# A nanobody against a Microbacterium helix-turn-helix regulator

The nanobody in this study covers a patch of helices and adjoining loops on a helix-turn-helix transcriptional regulator from Microbacterium.

Target sequence: MTDGTAQIADKTRGVAAEKRLSQETIAATLGISRQAVNARFTGKVPFTAPEILTLAEATDLPVSRFFPERAS

Starting nanobody: QVQLQESGGGLVQPGGSLRLSCAASGRTSSTAIMGWFRQAPGKGREFVASINWRGGSIDYTDSVKGRFTISRDNAKNTMYLQMNNLKPEDTATYYCARQALLTPRITESWVNHWGQGTQVTVSS

Predicted structure:
Amino acid sequence: MTDGTAQIADKTRGVAAEKRLSQETIAATLGISRQAVNARFTGKVPFTAPEILTLAEATDLPVSRFFPERAS
Amino acid sequence: QVQLQESGGGLVQPGGSLRLSCAASGRTSSTAIMGWFRQAPGKGREFVASINWRGGSIDYTDSVKGRFTISRDNAKNTMYLQMNNLKPEDTATYYCARQALLTPRITESWVNHWGQGTQVTVSS
């Protein structure tokens, strides 16, 4: 498990909270199970690039909201 | 980006019929729901009908049940609204709507893309 996977998971959980989206709604939207969404949110499985693109479109947010803001 | 193009609006007498079409083009692969909203002068935009683009389930507002039929041609990325037994109160601008979030009912605030609208006028 990489830092990037955990960072994207953190950002995506933050978007879900901001937009008041349940894991059930995200699962339905991505076409995956709730267990699979939970594995992504906990960083056990990375989100795929198409999944992030779908979430960005669905929430009307730029893709950058799902990635770490800066590399140091 | 996604573009939605409505067609089929017009002027009809009460009791008449019209068929609206909404062709979606561009990056449409994540479409979850498509639907129709309408707006009469001086009123807010209201839900008319929607279709879950993945499972095919359909929803209608009560005032159009039995008169309107929503359908789709998935191969053409096109949604239709067959409007029968039209009444003066159906007069409105009809908007095609596309939503990428899969919610139980299409929700105006979650709609990602709107068409330009097509006018339907029902008058003698």
């Amino acid at each position: 498990m990489t830092d990037g996977t955990a960072q994207i998971a953190d950002k995506t959980r933050g978007v879900a909270a901001e937009k008041r989206l349940s894991q059930e709604t995200i699962a339905a939207t991505l076409g995956i199970s709730r267990q699979a969404v939970n594995a992504r949110f906990t960083g056990k499985v990375p989100f795929t690039a198409p999944e992030i693109l779908t979430l960005a479109e669905a929430t009307d947010l730029p893709v950058s909201r799902f990635f770490p803001e800066r590399a140091s | 980006q996604v573009q939605l193009q409505e067609s089929g609006g017009g002027l009809v007498q009460p009791g008449g019929s019209l068929r609206l079409s909404c062709a979606a083009s561009g990056r449409t692969s994540s479409t979850a729901i498509m639907g129709w909203f309408r707006q009469a002068p001086g009123k807010g935009r209201e839900f008319v009908a929607s279709i879950n683009w993945r499972g095919g389930s359909i929803d209608y507002t009560d005032s159009v049940k039995g008169r309107f039929t929503i359908s789709r041609d998935n191969a053409k990325n096109t949604m239709y609204l067959q409007m029968n037994n039209l009444k003066p109160e159906d007069t409105a601008t009809y908007y095609c709507a596309r939503q990428a979030l899969l919610t139980p009912r299409i929700t105006e605030s979650w709609v990602n893309h709107w068409g330009q609208g097509t006018q339907v006028t029902v008058s003698s």

One side of the target patch comprises Lys19, Arg20, Leu21, Thr25, Ala28 and Thr29, and the other Thr54, Glu57, Ala58, Thr59 and Asp60. Numbering is sequential along each chain and follows no antibody scheme.

Each trial edits the baseline, the best nanobody so far, within its binding loops (CDR1 to CDR3). All structures and outcomes are computed, not measured.

## 1. Isoleucine 33 to phenylalanine, tryptophan 110 to leucine

Ile33 in CDR1 has no lasting target contact, while Trp110 in CDR3 rests against target Lys19 and Leu21. The variant is predicted to bind worse. Neither new residue engages the target. Binder Asn112 gains hydrogen bonds, but Ala100 and Leu101 lose some packing. Leucine may be too small to replace the ring, though either edit could be responsible.

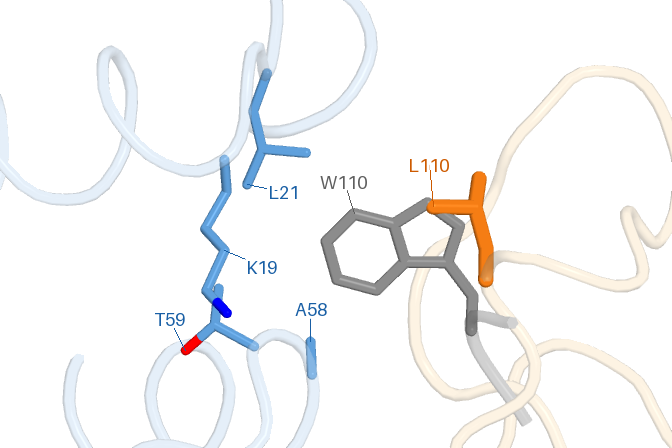
Tryptophan 110 (gray) to leucine (orange), with target Lys19, Leu21, Ala58 and Thr59 in blue. Throughout, dashed lines are the polar contacts of just the one model drawn; the description keeps to bonds found in a majority of the models.

## 2. Leucine 102 to glutamine, tryptophan 110 to valine

Leu102 in CDR3 lies against target Ala28 and Thr29, its backbone hydrogen-bonded to Thr29; Trp110 covers target Lys19 and Leu21. The edits are expected to reduce affinity. Gln102 preserves the leucine's contacts while Val110 falls out of touch, making the missing ring the likelier cause.

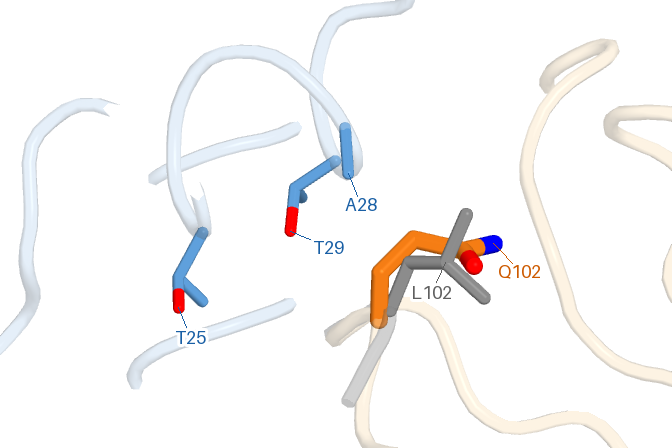
Leucine 102 to glutamine, beside target Thr25, Ala28 and Thr29.

## 3. Alanine 100 to arginine, arginine 105 to proline

In CDR3, Ala100 sits against target Glu57 and Ala58, and Arg105 has no regular target partner. The predicted loss is large. No reliable binding arrangement emerges, so contacts cannot explain it. Proline might distort the loop, but the edits are not separated here.

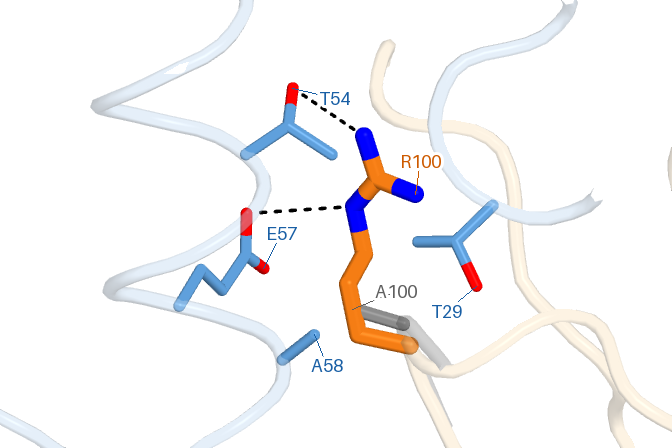
Alanine 100 to arginine, near target Glu57 and Ala58.

## 4. Arginine 27 to lysine

Arg27 in CDR1 only grazes target Glu57. Predicted binding is essentially unchanged, and the baseline stays. Lys27 makes no persistent contact, consistent with a peripheral position that tolerates either positive side chain.

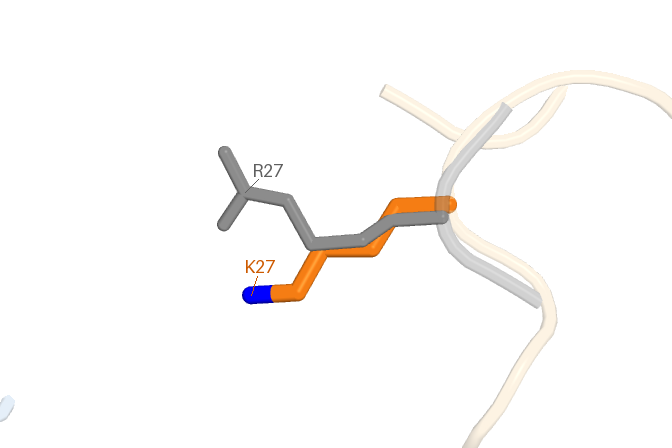
Arginine 27 to lysine, with no target residue close enough to show.

## 5. Leucine 101 to tyrosine

Leu101 in CDR3 nestles among target Leu21, Thr25, Thr29 and Ala58. Tyrosine is predicted to destabilize the complex greatly. The nanobody's placement becomes uncertain, plausibly because a long, rigid ring cannot fit where leucine does.

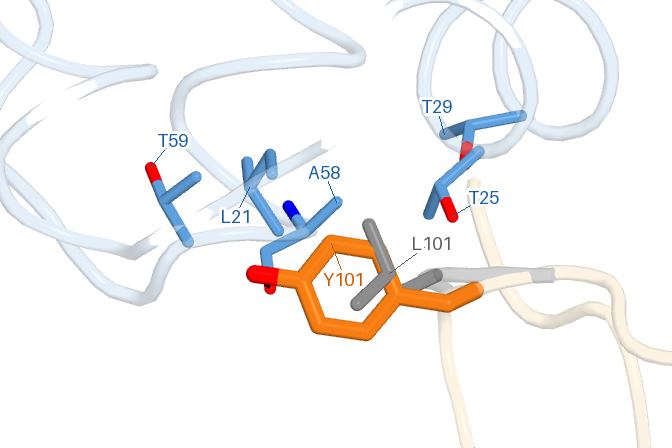
Leucine 101 to tyrosine, among target Leu21, Thr25, Thr29 and Ala58.

## 6. Leucine 101 to methionine, leucine 102 to arginine

Together these leucines cover target Leu21, Thr25, Ala28, Thr29 and Ala58. This variant is predicted to bind far worse, and its orientation is unresolved. Methionine lacks leucine's branched shape and arginine brings charge to an uncharged surface; either could be costly.

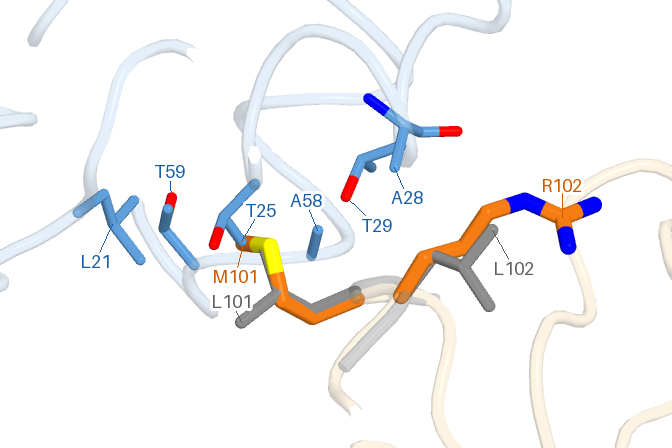
Leucine 101 to methionine and leucine 102 to arginine, near target Leu21, Ala28, Thr29 and Ala58.

## 7. Arginine 54 to serine, alanine 100 to arginine

Binder Arg54, in CDR2, hydrogen-bonds to the backbone of target Ala28 and Thr29, while Ala100 touches target Glu57 and Ala58. The pair is expected to enhance affinity and enters the baseline.

Arg100 keeps the alanine's packing and adds a salt bridge to target Glu57. Ser54 has no stable contact, and binder Ser30 loses its hydrogen bond to that glutamate. The new charge pairing may outweigh these losses, although neither edit is isolated. Arg100 can evidently be accommodated, so the loss in trial 3 may reflect the proline or the retention of Arg54.

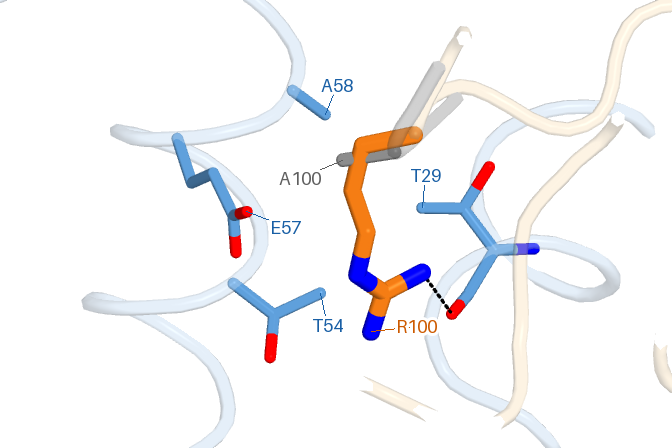
Alanine 100 to arginine, with target Thr29, Thr54, Glu57 and Ala58.

## 8. Arginine 100 to asparagine

Arg100 lies along target Glu57 and Ala58 and pairs with the glutamate's charge. Replacing it brings a large predicted loss. Asn100 touches only Ala58, and binder Arg98 also loses its salt bridge to target Glu57. This single edit suggests that reach and positive charge matter here.

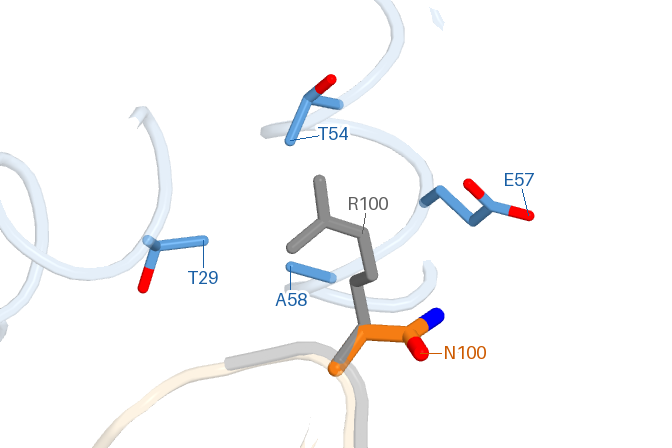
Arginine 100 to asparagine, beside target Glu57 and Ala58.

## 9. Leucine 101 to tryptophan, leucine 102 to tryptophan

Leu101 fits between target Leu21, Thr25, Thr29 and Ala58, and Leu102 leans on target Ala28 and Thr29. The edits are expected to reduce affinity sharply. No dependable complex is found, probably because the bulky rings crowd this surface.

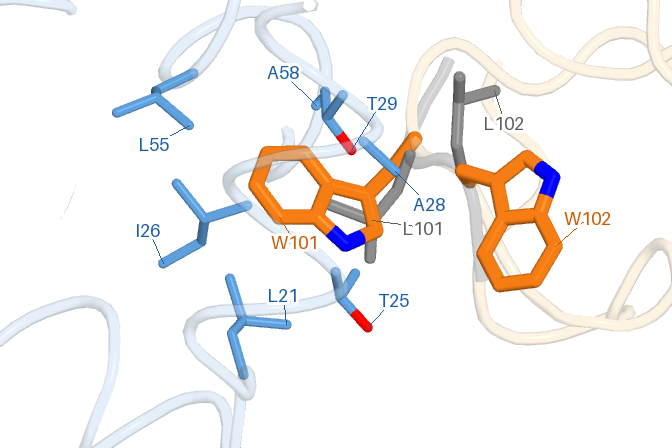
Leucines 101 and 102 to tryptophan, overlaid on the baseline pose near target Leu21, Ala28, Thr29 and Ala58.

## 10. Threonine 103 to leucine, asparagine 112 to histidine

In CDR3, Thr103 brushes target Thr25, while Asn112 now hydrogen-bonds to target Asp60 and the Glu57 backbone. Far worse binding is predicted, with no trustworthy geometry. Histidine may fail to reproduce the amide's hydrogen bonds, though the leucine could contribute.

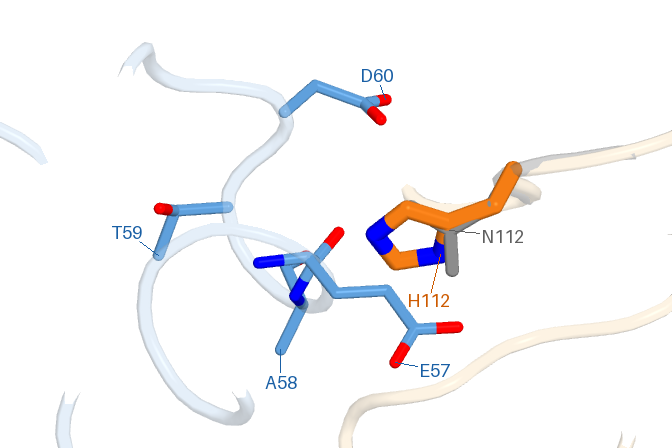
Asparagine 112 to histidine, overlaid on the baseline pose beside target Glu57 and Asp60.

## 11. Leucine 101 to glutamate, asparagine 112 to glutamate

Leu101 occupies the space around target Leu21 and Ala58; Asn112 bonds to target Glu57 and Asp60. The glutamates are predicted to destabilize the complex severely. Their contacts are uncertain, but one would presumably bury a charge and the other face acidic neighbors.

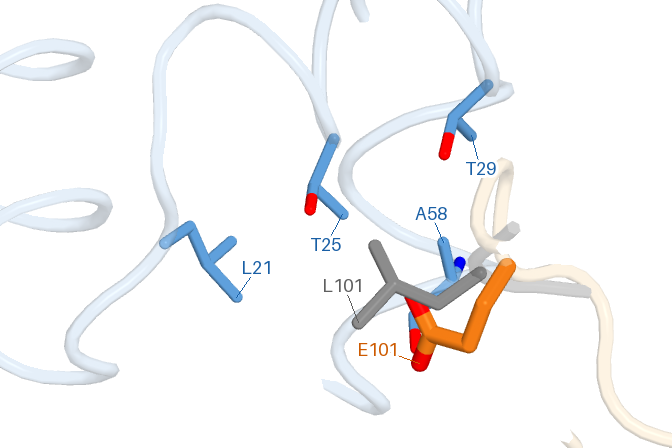
Leucine 101 to glutamate, overlaid on the baseline pose among target Leu21, Thr25, Thr29 and Ala58.

## 12. Arginine 100 to glycine, leucine 102 to phenylalanine

Arg100 forms a salt bridge with target Glu57, and Leu102 covers target Ala28 and Thr29. The result is a large predicted loss, and the nanobody cannot be placed reliably. Glycine removes the charge and may loosen the loop; phenylalanine's share is unknown.

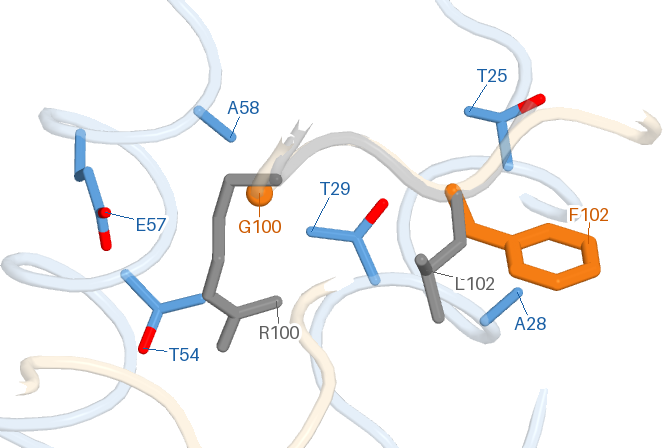
Arginine 100 to glycine and leucine 102 to phenylalanine, near target Ala28, Thr29, Glu57 and Ala58.

## 13. Leucine 101 to lysine, asparagine 112 to leucine

Leu101 makes nonpolar contacts around target Leu21 and Ala58, whereas Asn112 makes polar ones with target Glu57 and Asp60. The variant is predicted to bind much worse. Its pose is undefined, but both edits appear mismatched: lysine charges a nonpolar site, and leucine's side chain cannot hydrogen-bond.

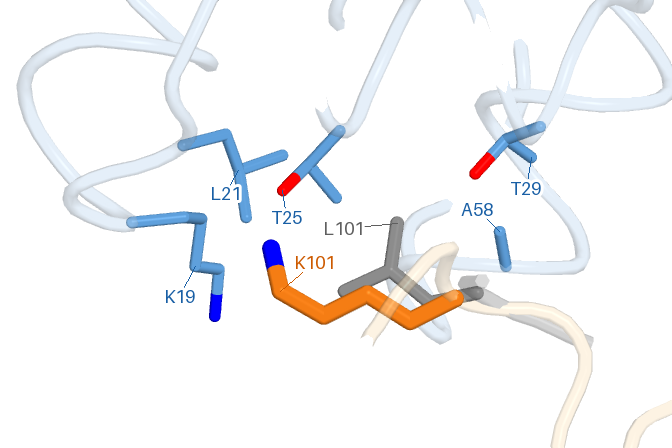
Leucine 101 to lysine, overlaid on the baseline pose near target Lys19, Leu21 and Ala58.

## 14. Tryptophan 110 to tyrosine

In this baseline, Trp110 rests on target Lys19, Leu21 and Thr59. Tyrosine is predicted to stabilize the complex and is carried forward.

Its ring stays against target Leu21, and it hydrogen-bonds to the backbone of target Lys19 and Arg20. Binder Asn112 gains packing against target Asp60, while Leu101 loses contact with target Thr29. Tyrosine probably suits this spot because it offers both a nonpolar face for the leucine and a hydroxyl for the nearby backbone.

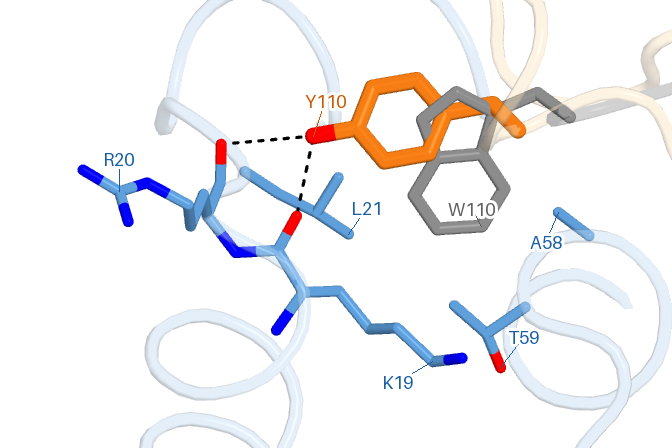
Tryptophan 110 to tyrosine, beside target Lys19, Arg20 and Leu21.

## 15. Threonine 31 to asparagine, serine 109 to aspartate

Neither Thr31 in CDR1 nor Ser109 in CDR3 consistently touches the target. The pair yields a predicted gain and joins the baseline. The new residues make no lasting contact either, so the contacts leave this result unexplained.

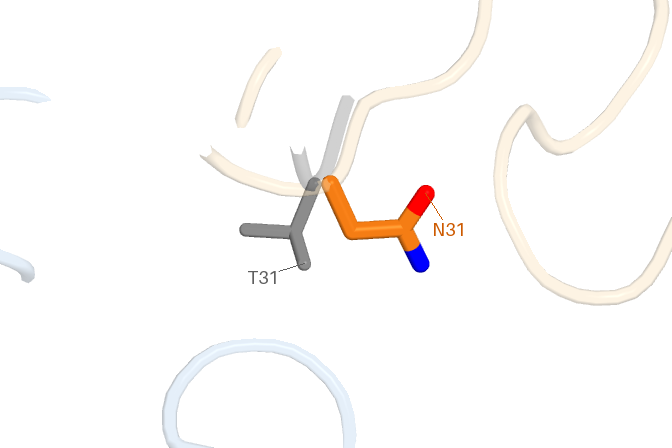
Threonine 31 to asparagine, with no target residue near enough to draw.

## 16. Arginine 100 to isoleucine, tyrosine 110 to valine

Arg100 pairs with target Glu57, while Tyr110 covers target Leu21 and now bonds to the backbone of Lys19 alone. The edits are expected to reduce affinity greatly. Ile100 retains packing against target Glu57 and Ala58 without the salt bridge, and Val110 disengages. Both losses probably contribute.

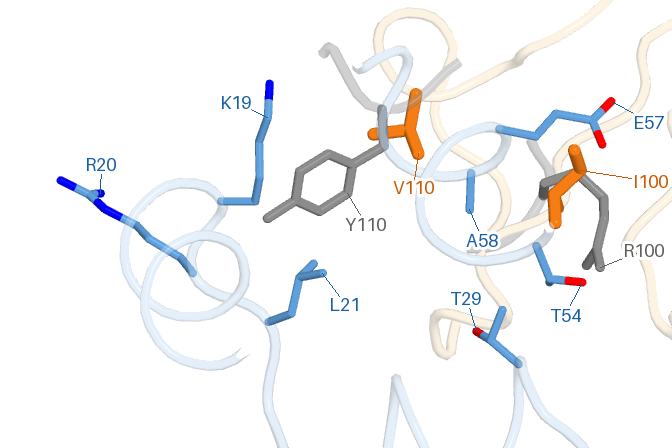
Arginine 100 to isoleucine and tyrosine 110 to valine, near target Lys19, Leu21, Glu57 and Ala58.

## 17. Proline 104 to arginine, tyrosine 110 to histidine

Pro104 in CDR3 skims target Thr25, and Tyr110 engages target Lys19 and Leu21. Worse binding is predicted. Arg104 finds no steady partner, and His110 makes only glancing contact, without the hydrogen bond. Histidine may be too short, though removing proline could also alter the loop.

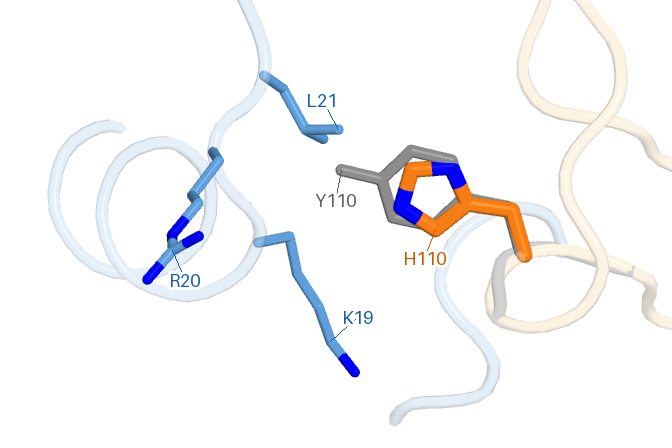
Tyrosine 110 to histidine, beside target Lys19, Arg20 and Leu21.

## 18. Threonine 103 to histidine

Thr103 makes only marginal contact with target Thr25. The edit is predicted to destabilize the complex. Yet His103 settles against that threonine, and binder Tyr110 regains its hydrogen bond to the target Arg20 backbone. The contacts do not account for the loss.

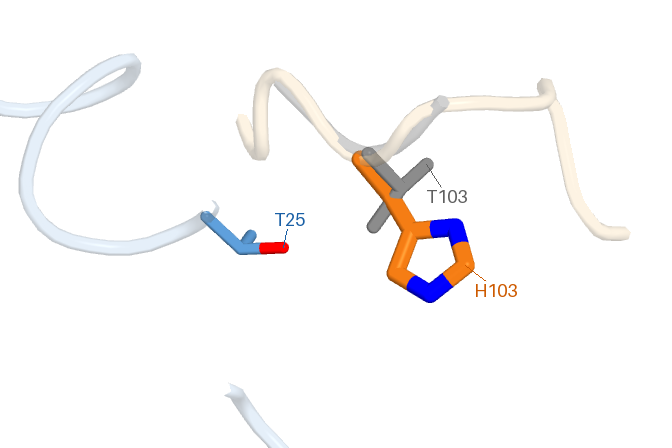
Threonine 103 to histidine, next to target Thr25.

## 19. Asparagine 112 to alanine

Asn112 hydrogen-bonds to the backbone of target Glu57 and Ala58, and both bonds to and lies against target Asp60. With alanine, the nanobody is predicted to bind far worse. Ala112 keeps none of these contacts, suggesting that the amide's hydrogen bonds anchor this side of the interface.

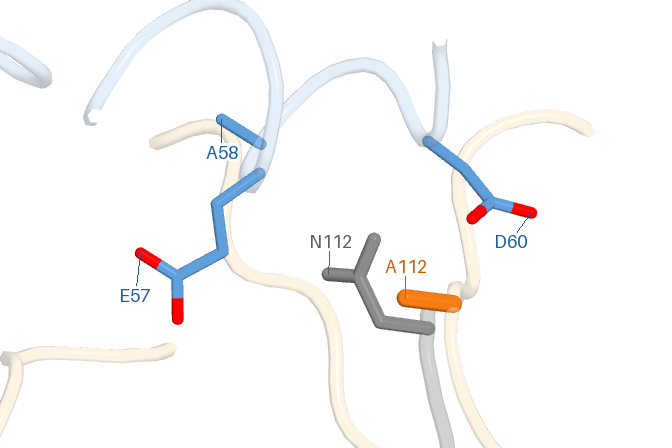
Asparagine 112 to alanine, beside target Glu57, Ala58 and Asp60.

## The resulting design and what the target favors

The best design is the baseline from trial 15, which has a confidently modelled interface and is predicted to bind far better than the start. It carries threonine 31 to asparagine, arginine 54 to serine, alanine 100 to arginine, serine 109 to aspartate and tryptophan 110 to tyrosine.

Final nanobody: QVQLQESGGGLVQPGGSLRLSCAASGRTSSNAIMGWFRQAPGKGREFVASINWSGGSIDYTDSVKGRFTISRDNAKNTMYLQMNNLKPEDTATYYCARQRLLTPRITEDYVNHWGQGTQVTVSS

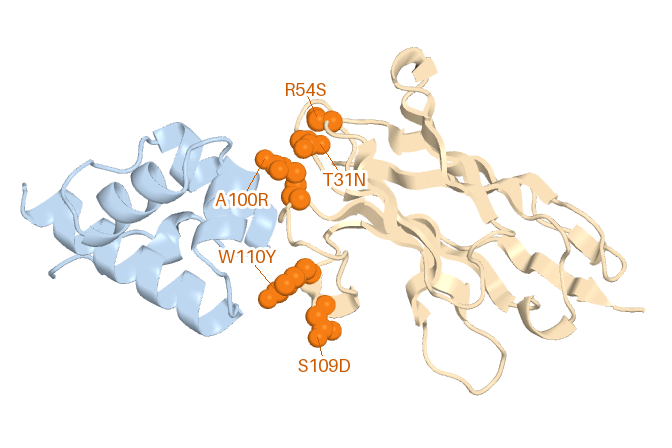
The whole final complex, with the target pale blue, the binder pale orange and side chains that differ from the start as orange spheres.

The predictions favor an interface carried by CDR3, with a nonpolar center and polar flanks. At the center, binder Leu101 meets target Leu21 and Ala58, while Leu102 covers target Ala28 and Thr29 and bonds to the latter through its backbone. Bulky or charged replacements appear unfavorable, although only tyrosine at 101 is tested alone.

On the flanks, the predictions favor a long, positive arginine at 100 for target Glu57, a tyrosine at 110 for target Leu21 and the Lys19 backbone, and an asparagine amide at 112 for target Asp60 and the Glu57 and Ala58 backbone. They argue against shorter, neutral side chains at 100, aliphatic ones at 110, and giving up the hydrogen bonds at 112.